# Design review: a minibinder for YdfH

The target was the putative HTH-type transcriptional regulator YdfH from Roseovarius, possibly a single domain of it.

Target sequence: MAKEVYSVIKGRILSGAYESGEFINEIALAEELNVSRTPIRETLARLEWEKLVTIIPRAGAMVAPAELNAVKEAYQVRLILEGDLGRRAALRVTQTQIEQLEAIKRKCEGLVNAGTQDDLNALSREYRAVLGAAASNKTLFEMSELLFNVTVRVWHTIPEKDAHAELASALIAEIGAIIEAFKAKDGDAAQKAMQDAIRYYTEKLRRLFRE

Starting binder: MSKSEENKQRLENSIALIKFNVELIKLVDEYVGKKAGEDEETDKFIQKVAEHFSKAGLKVIKSGKVLSKEELVEIMKNRVEVALEMIEEFLKKK

The two are predicted to dock like this:
Amino acid sequence: MAKEVYSVIKGRILSGAYESGEFINEIALAEELNVSRTPIRETLARLEWEKLVTIIPRAGAMVAPAELNAVKEAYQVRLILEGDLGRRAALRVTQTQIEQLEAIKRKCEGLVNAGTQDDLNALSREYRAVLGAAASNKTLFEMSELLFNVTVRVWHTIPEKDAHAELASALIAEIGAIIEAFKAKDGDAAQKAMQDAIRYYTEKLRRLFRE
Amino acid sequence: MSKSEENKQRLENSIALIKFNVELIKLVDEYVGKKAGEDEETDKFIQKVAEHFSKAGLKVIKSGKVLSKEELVEIMKNRVEVALEMIEEFLKKK
């Protein structure tokens, strides 16, 4: 019950279906999901802890903005954590997981001149889930996911026509480099591939926002 | 103004408007709660206020317009005036 509510609300925030500055009405949401207000309040409290909303007492919550400094700091930590995630994954990856990555990469290639940022984000999460499974460290993966969630929404503030094709191409290049490192069981190459991707996103953010 | 400067200003304006709306709604909640009590009617009123300012804020953000500081302040002043009108109307009915 509360787990299902949490997944729905968080998914809406991360996809942009609930936009930064949008109010999530506690009563209306309880009615929509056919639940009491208790699991809604519990979900909103957890989302506030995760810095995705700000609670309006007894009424609901406001979706928090994507703050540029917080995003930059999250990318700095992601560089370290995701480099290690890639390294560990390369030493443990299975052939089935490599095939999953190849399929995900092909889907991303279809999105370069089509699809939406939501489509690309969904594929990015599929890719990250395979990476996490291969790395076989739940704590490292979950911490990495928390930071990914801090950073993902900043890209919704940029018009899709200005960023989508480049972001899709960057993800394709990242997954491609990871597949090659995984086939070679090369932890150092996988670490570099992850770090290169993070540095790319950090530099793109700097250029787009003059930071 | 360069595109990157416009991107930064637009983001900073969005953050300022969102944060202002949150603090204004919280102030309305605190004030009305003291004046009219914390019950179902008051909860629904605060939800109505939050929905109103959320929609107004999103309209500004979605416009993509890069607002000056003066324009941003004028929007904020208007939000306060609307909040006062909504409070007055609710308390008359209560």
């Amino acid at each position: 019950m509360a787990k299902e509510v949490y997944s729905v609300i968080k998914g809406r925030i991360l996809s942009g279906a609930y936009e930064s500055g949008e109010f999530i009405n506690e009563i209306a949401l309880a009615e929509e999901l056919n639940v009491s207000r208790t699991p809604i309040r519990e979900t909103l409290a957890r989302l506030e802890w995760e810095k995705l909303v700000t609670i309006i007492p007894r009424a609901g919550a406001m979706v928090a903005p994507a703050e540029l400094n917080a995003v930059k700091e999250a990318y700095q930590v992601r560089l370290i954590l995701e480099g290690d995630l890639g390294r560990r994954a390369a030493l443990r990856v299975t052939q089935t997981q490599i095939e999953q990555l190849e399929a995900i990469k092909r889907k991303c290639e279809g999105l370069v001149n089509a699809g939406t940022q939501d489509d690309l984000n969904a594929l990015s999460r599929e890719y990250r889930a395979v990476l996490g499974a291969a790395a076989s460290n739940k704590t490292l993966f979950e911490m990495s996911e928390l930071l990914f969630n801090v950073t993902v929404r900043v890209w919704h503030t940029i018009p899709e026509k200005d960023a989508h094709a480049e972001l899709a191409s960057a993800l394709i290049a990242e997954i491609g480099a990871i597949i090659e490192a995984f086939k070679a069981k090369d932890g150092d190459a996988a670490q570099k591939a992850m770090q290169d991707a993070i540095r790319y996103y950090t530099e793109k953010l700097r250029r787009l926002f003059r930071e | 103004m360069s595109k990157s400067e416009e991107n930064k200003q637009r983001l900073e304006n969005s953050i300022a408007l969102i944060k202002f709306n949150v603090e204004l709604i919280k102030l309305v909640d605190e004030y009305v709660g003291k004046k009219a009590g914390e019950d179902e009617e008051t909860d629904k009123f605060i939800q109505k206020v939050a929905e109103h300012f959320s929609k107004a804020g999103l309209k500004v953000i979605k416009s993509g317009k890069v607002l000056s500081k003066e324009e941003l302040v004028e929007i904020m002043k208007n939000r306060v005036e609307v909040a006062l009108e909504m409070i007055e109307e609710f308390l008359k009915k209560k």

All structures and binding outcomes here were predicted by computation, and none was checked by experiment.

## The first helix and the target's C-terminal end

Step 1 combined R10H, I15Q, E38D and D43G, and predicted binding deteriorated relative to the starting design, which remained the current lead. Binder Gln15 added a hydrogen bond to the backbone of target Ala66, and His10 gave up only a marginal contact. The shorter Asp38 kept its salt bridge with target Arg58, but Gly43 lost its own. That loss was a plausible cost, as was placing a flexible glycine in helix 2, although no mutation was isolated.

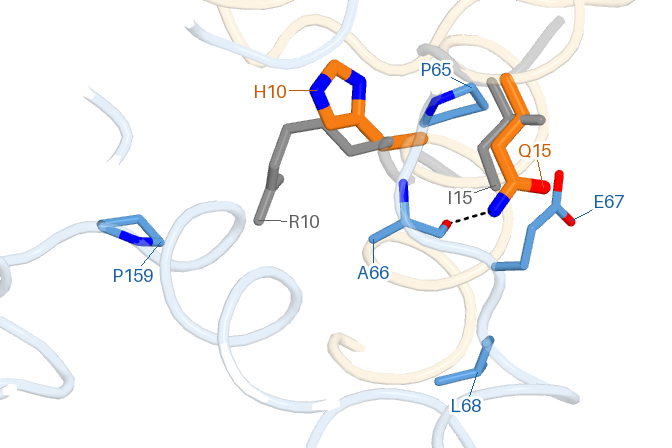
I15Q and R10H near target Pro65, Ala66 and Pro159, with old side chains gray, new ones orange and target residues blue. These views use one predicted model apiece and draw its polar contacts as dashes; some don't hold up in repeat predictions, and the text doesn't count them.

In step 2, modeling suggested that, upon S4I and S54G, the binder lost much of its affinity. No reliable complex emerged, and the pair was dropped. Binder Ser4 had rested against target Arg210, while Ser54 had hydrogen-bonded to the backbone of target Gly21 and Phe23. Glycine has no hydroxyl to offer that strand, which may have mattered.

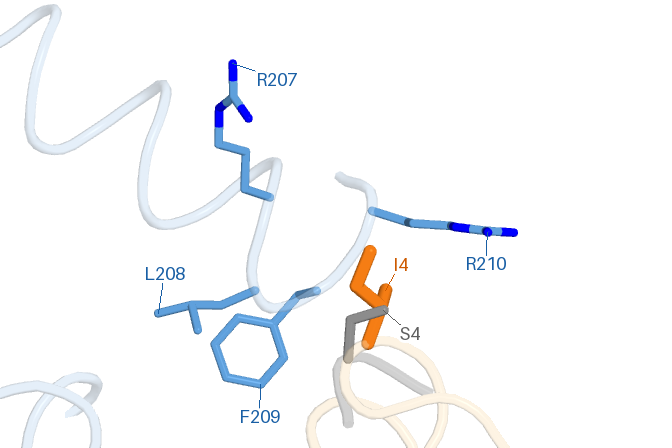
S4I beside target Leu208, Phe209 and Arg210.

In step 3, the N7R mutation increased the binder's predicted affinity, and this design became the current lead. Binder Asn7 had touched target Phe209 and hydrogen-bonded to the backbone of target Leu208. Arg7 kept both interactions, lay against Leu208 and formed a salt bridge with target Asp162. Its long aliphatic stem and positive tip appeared to suit a hydrophobic patch with an acid within reach.

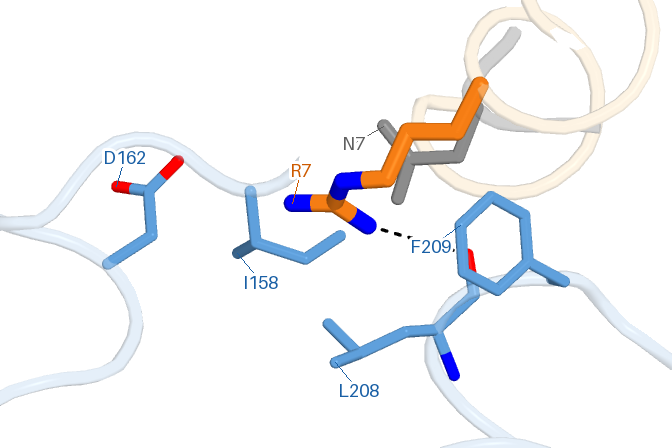
N7R among target Ile158, Asp162, Leu208 and Phe209.

Following S4L and L58I in step 4, predicted binding was sharply reduced, and neither mutation was kept. Binder Ser4 had contacted target Phe209 and Arg210, and binder Leu58 had covered target Glu19 and Glu22. The variant could not be placed on the target with confidence, so the effect of extra bulk at position 4 or altered branching at position 58 remained unknown.

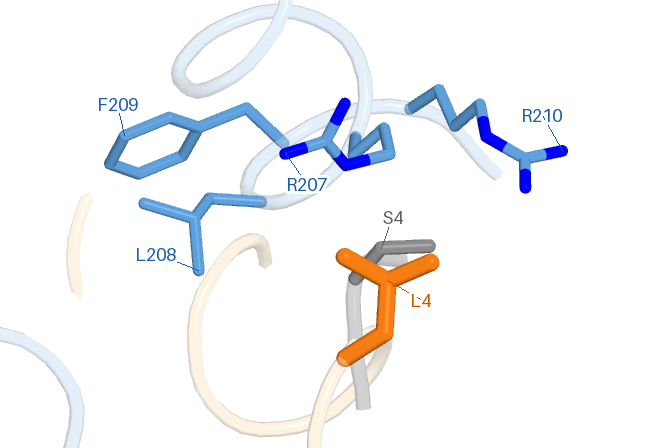
S4L next to target Phe209 and Arg210.

## The second helix and the strand around target Phe23

Step 5 introduced I18Q, D43W, A50L and S54T, and computed binding deteriorated greatly against the current lead. Binder Gln18 gained hydrogen bonds to target Ser20 and Gly21 but left target Pro65. Trp43 traded the salt bridge with target Arg58 for a backbone hydrogen bond and contact with target Ile27 and Arg37. Leu50 reached target Ile56 and Ala59, while Thr54, despite its hydroxyl, lost serine's hydrogen bonds to the strand. The new contacts apparently did not compensate for those displaced.

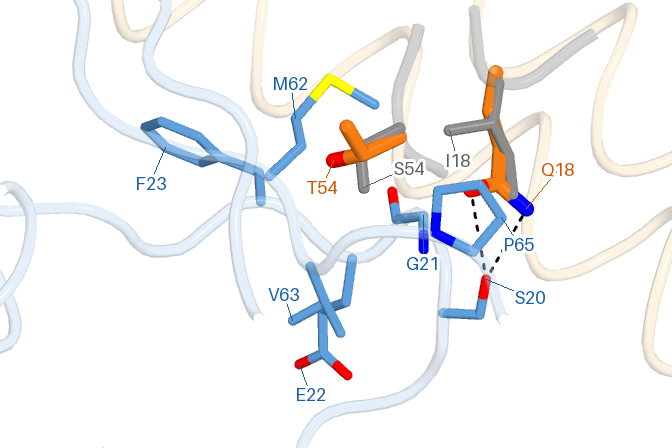
I18Q and S54T near target Ser20, Gly21, Glu22, Phe23 and Pro65.

Modeling of step 6 suggested that A50G cost the binder affinity, so alanine stayed. The methyl group of binder Ala50 had sat against the ring of target Phe23, which glycine only grazed. New contacts elsewhere, including a salt bridge from binder Asp43 to target Arg37, did not rescue the design. Looser packing and a less stable helix were both reasonable explanations.

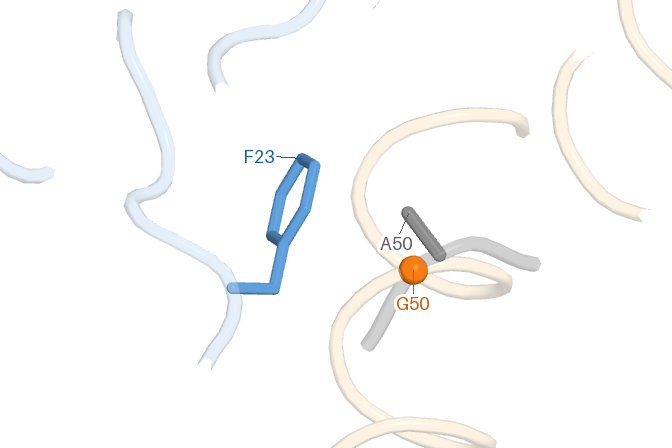
A50G facing target Phe23.

In step 7, R7N together with A50G decreased the expected affinity and left the current lead in place. Binder Asn7 still hydrogen-bonded to the backbone of target Leu208 but no longer reached target Asp162, and Gly50 again had little contact with target Phe23. This agreed with steps 3 and 6, where arginine and alanine had each been favored separately.

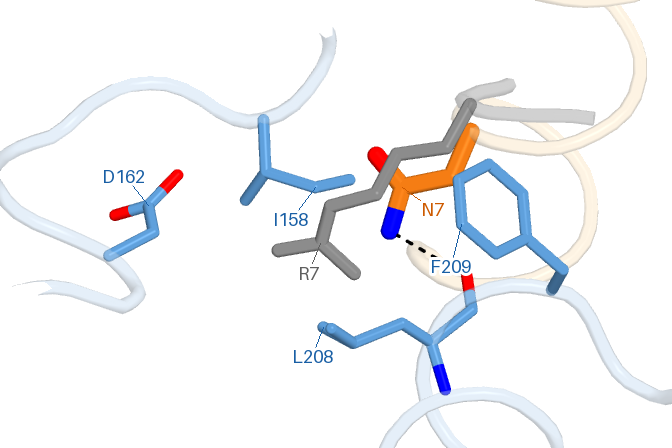
R7N near target Ile158, Asp162, Leu208 and Phe209.

After K19H and A50M in step 8, modeled binding was reduced, and both were discarded. Binder His19 made a hydrogen bond to target Glu67 where lysine had made a salt bridge. Met50 extended beyond target Phe23 to Ile56 and Ala61, while neighboring binder Glu51 lost its hydrogen bond to target Asn25. Either the weaker charge pairing or crowding at position 50 could have been responsible.

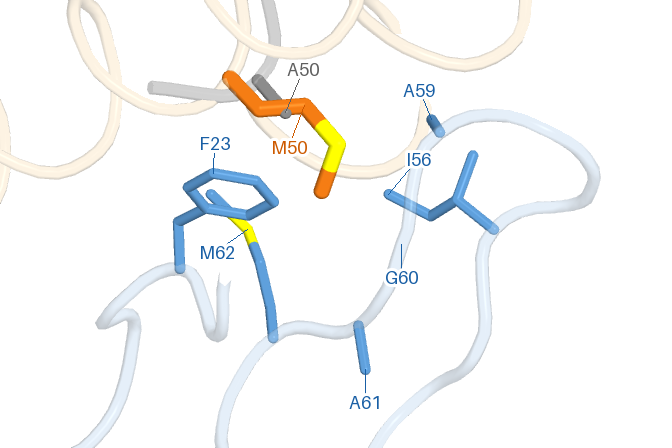
A50M among target Phe23, Ile56, Ala59 and Ala61.

## The helical face between target Phe209 and Met62

Step 9 paired S4V with K26V, and predicted binding improved, making this the current lead. Binder Val4 met target Phe209 and Arg210 just as serine had. Position 26 stayed peripheral, with lysine skimming target Thr54 and Ile55 and valine skimming target Pro57. Binder Ser54 regained contact with target Met62, but these small shifts did not clearly explain the gain.

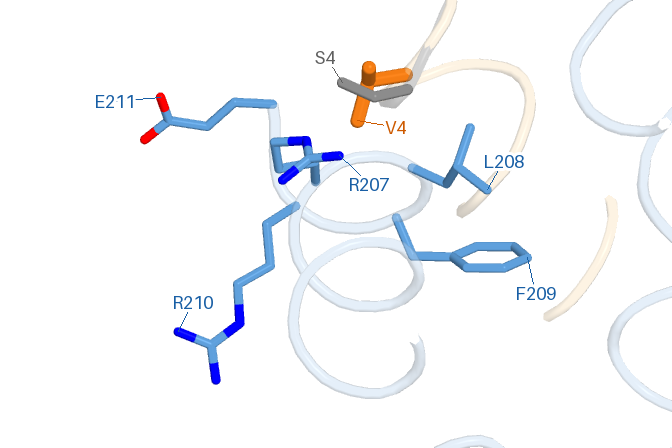
S4V beside target Phe209, Arg210 and Glu211.

In step 10, the model indicated that, upon K8L, the binder lost a great deal of affinity, so lysine was retained. Binder Lys8 had only brushed target Phe209, whereas leucine lay firmly against it. Although a hydrophobic side chain would seem a natural partner for that ring, the contacts did not account for the result.

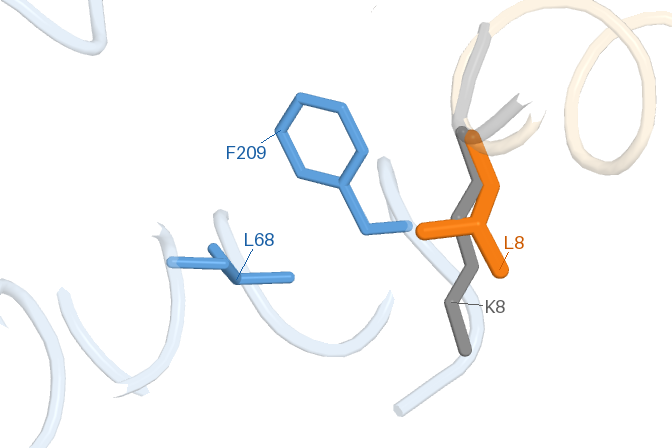
K8L near target Leu68 and Phe209.

The step 11 mutations, L11I, V22K, T42D and S54A, strongly decreased predicted affinity and were all set aside. Binder Ile11 added target Thr157 to the contacts leucine had made, and Asp42 made only glancing contact with target Arg58. Lys22 brought a charge to where valine had fitted against hydrophobic target Met62, and largely lost that contact. Ala54 lacked the hydrogen bonds to the target strand, and the salt bridge from binder Glu38 to target Arg58 also disappeared. Any of these losses could have contributed.

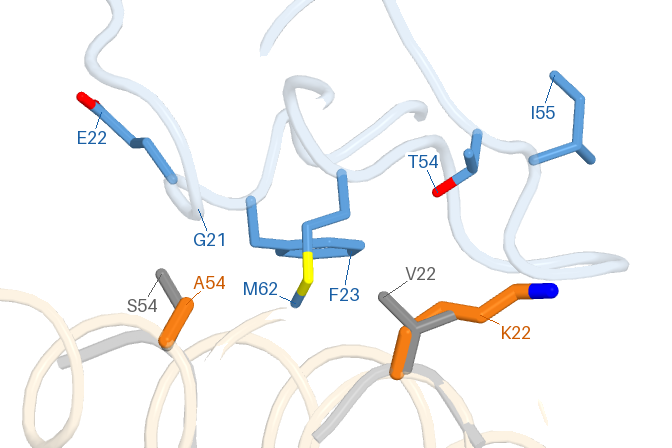
S54A and V22K near target Gly21, Phe23, Thr54 and Met62.

## The target's Arg58–Ala59 region and the contacts of helix 1

Following R7F, I18Y, E38W and Q47Y in step 12, computed binding fell far below that of the current lead. Binder Tyr18 spread along target Met62 to Pro65 and hydrogen-bonded to target Thr54 and Met62. However, Phe7 lost the hydrogen bond to target Leu208, Trp38 could not form a salt bridge with target Arg58, and Tyr47 lost target Phe23, Asn25 and the hydrogen bond to Ala59. Taken together, the aromatic rings seemed a poor exchange for those interactions.

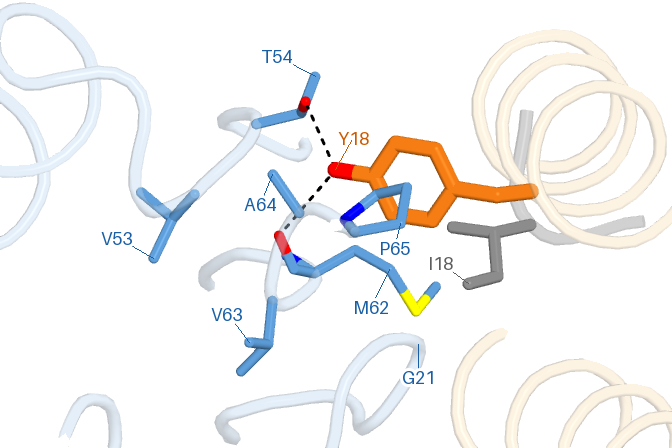
I18Y beside target Gly21, Thr54, Met62 and Pro65.

Step 13 tested D43L and Q47L, and expected binding deteriorated severely, so neither was carried forward. Binder Asp43 had paired with target Arg58, and Gln47 had spanned target Phe23, Asn25, Ile27 and Ala59. The binder now adopted a different pose in which neither leucine consistently touched the target, suggesting that the original pair had helped set its orientation.

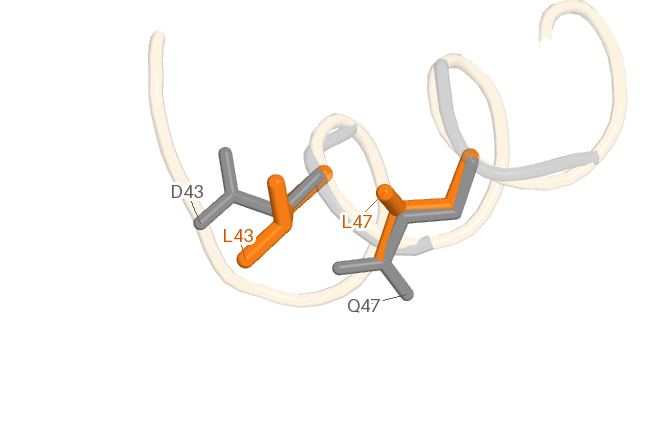
Q47L and D43L, with the old binder laid onto the new pose and no target residue close enough to draw.

For step 14, modeling suggested that V4F and K19E cost the binder much of its affinity, and the current lead stood. Binder Phe4 kept target Arg210 but lost Phe209. Glu19 placed a negative charge beside target Glu67, turning a salt bridge into a likely repulsion. That was the most direct explanation, though the phenylalanine may have shared the blame.

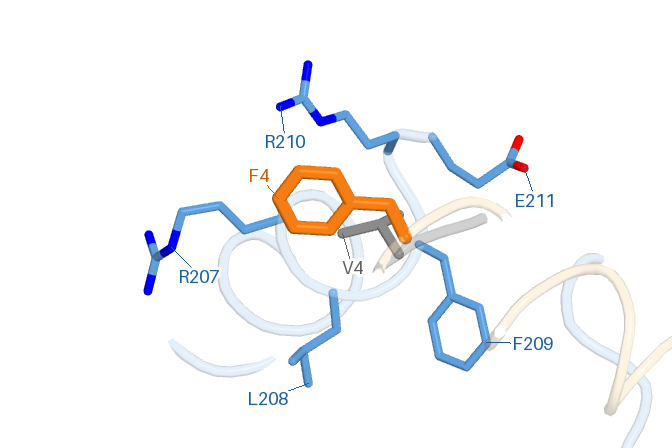
V4F near target Phe209, Arg210 and Glu211.

In step 15, V4A, R7E, I15L and K62R greatly decreased the predicted affinity and were rejected. No trustworthy bound structure was obtained. In the current lead, these positions had contacted target Phe209 and Arg210, Leu208 and Ile158, Pro65 and Glu67, and Glu19, respectively. The charge reversal at binder position 7 was a suspect, since arginine there had earlier reached target Asp162, but it was not tested alone.

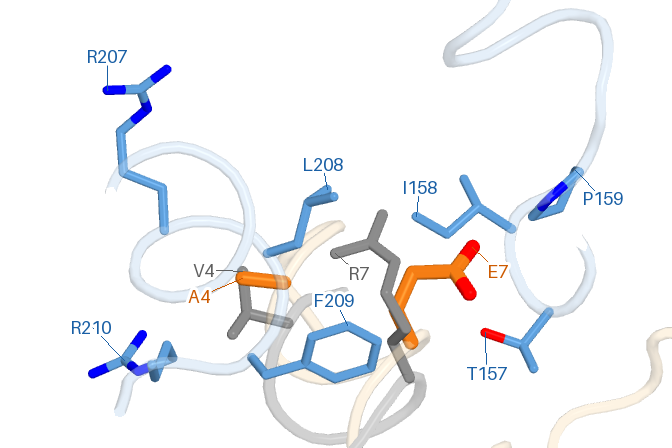
R7E and V4A near target Ile158, Leu208, Phe209 and Arg210.

## The second helix from target Ile27 to Glu19

Following V4S, I15A, I46T and Q47M in step 16, predicted binding was enhanced, and this variant became the current lead. Binder Met47 covered the same target residues as glutamine, Phe23, Asn25, Ile27 and Ala59, without the backbone hydrogen bond. A flexible, unbranched, nonpolar side chain may have suited this largely hydrophobic patch. Ala15 kept target Pro65 but left Glu67, Thr46 loosened its contact with target Ala59, and the restored Ser4 matched valine's contacts. No single mutation could be credited.

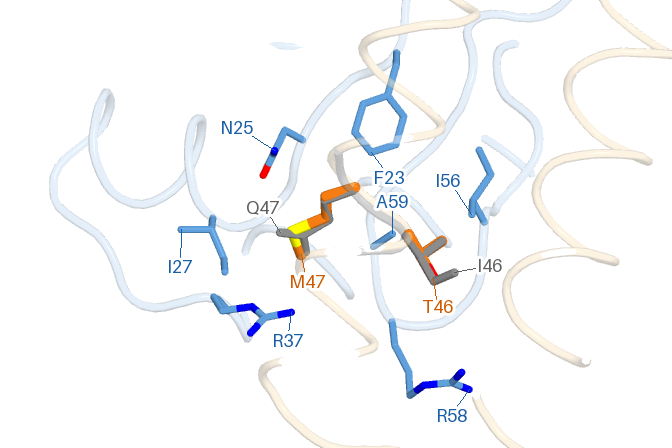
Q47M and I46T near target Phe23, Asn25, Ile27, Ile56 and Ala59.

Step 17 introduced G57T and I61K, and modeled binding persisted essentially unchanged, so the current lead was kept. Binder position 57 stayed clear of the target. Lys61, replacing an isoleucine that had just reached target Ser20, hydrogen-bonded to that residue's backbone and formed a salt bridge with target Glu19. Binder Lys62 lost its own bridge to Glu19, so one lysine probably just took over from the other.

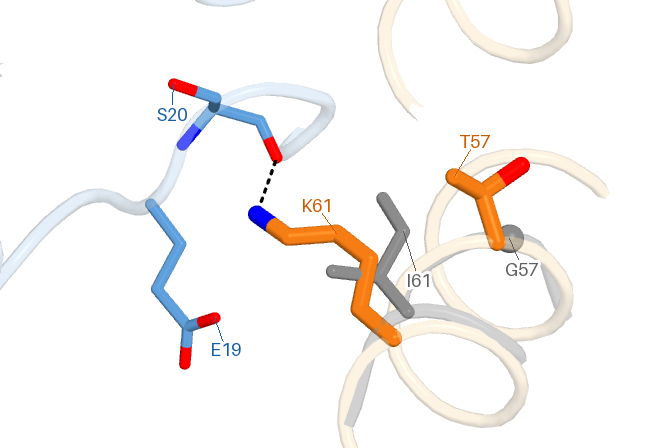
I61K and G57T near target Glu19 and Ser20.

## What the target wants from a binder

The best design came from step 16. It differed from the start by N7R, I15A, K26V, I46T and Q47M, and was predicted to bind far better, with a confidently modeled interface.

Final binder: MSKSEERKQRLENSAALIKFNVELIVLVDEYVGKKAGEDEETDKFTMKVAEHFSKAGLKVIKSGKVLSKEELVEIMKNRVEVALEMIEEFLKKK

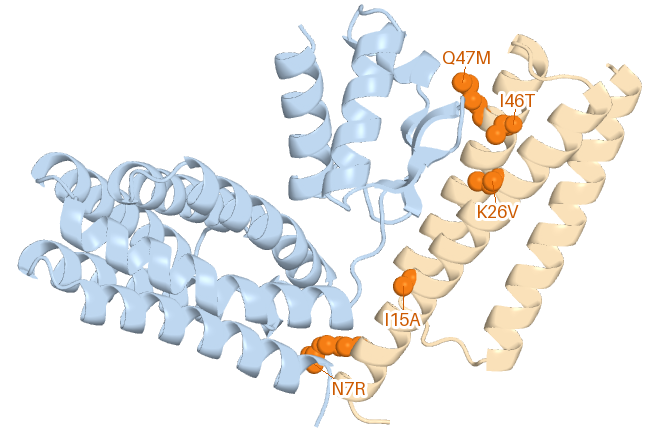
The whole final complex, with the target pale blue, the binder pale orange and the side chains that differ from the start as orange spheres.

On binder helix 1, the predictions favored arginine at position 7, able to reach target Leu208, Phe209 and Asp162; this was the only gain traced to a single mutation. They also favored Lys8 over leucine. The leading designs had serine or valine at position 4, Lys19 opposite target Glu67, and aliphatic residues at 11, 18 and 22 against target Phe209, Pro65 and Met62.

On helix 2, the predictions favored alanine at position 50 against target Phe23, methionine or glutamine at 47 across Phe23 and Ile27, and serine at 54 to hydrogen-bond with the target strand. Binder Asp29, Glu38 and Asp43 surrounded target Arg58 with negative charge, and one lysine appeared sufficient for target Glu19. Apart from position 50, these preferences rested on combined mutations or on contacts that were left unmutated.

The predictions argued against glycine at position 50 and, less directly, against bulky residues at 4 or 50, acids at 7 or 19, and any replacement of Ser54. Variants that gave up salt bridges to target Arg58 for hydrophobic bulk fared poorly, and added contact alone was not a dependable sign of better predicted binding.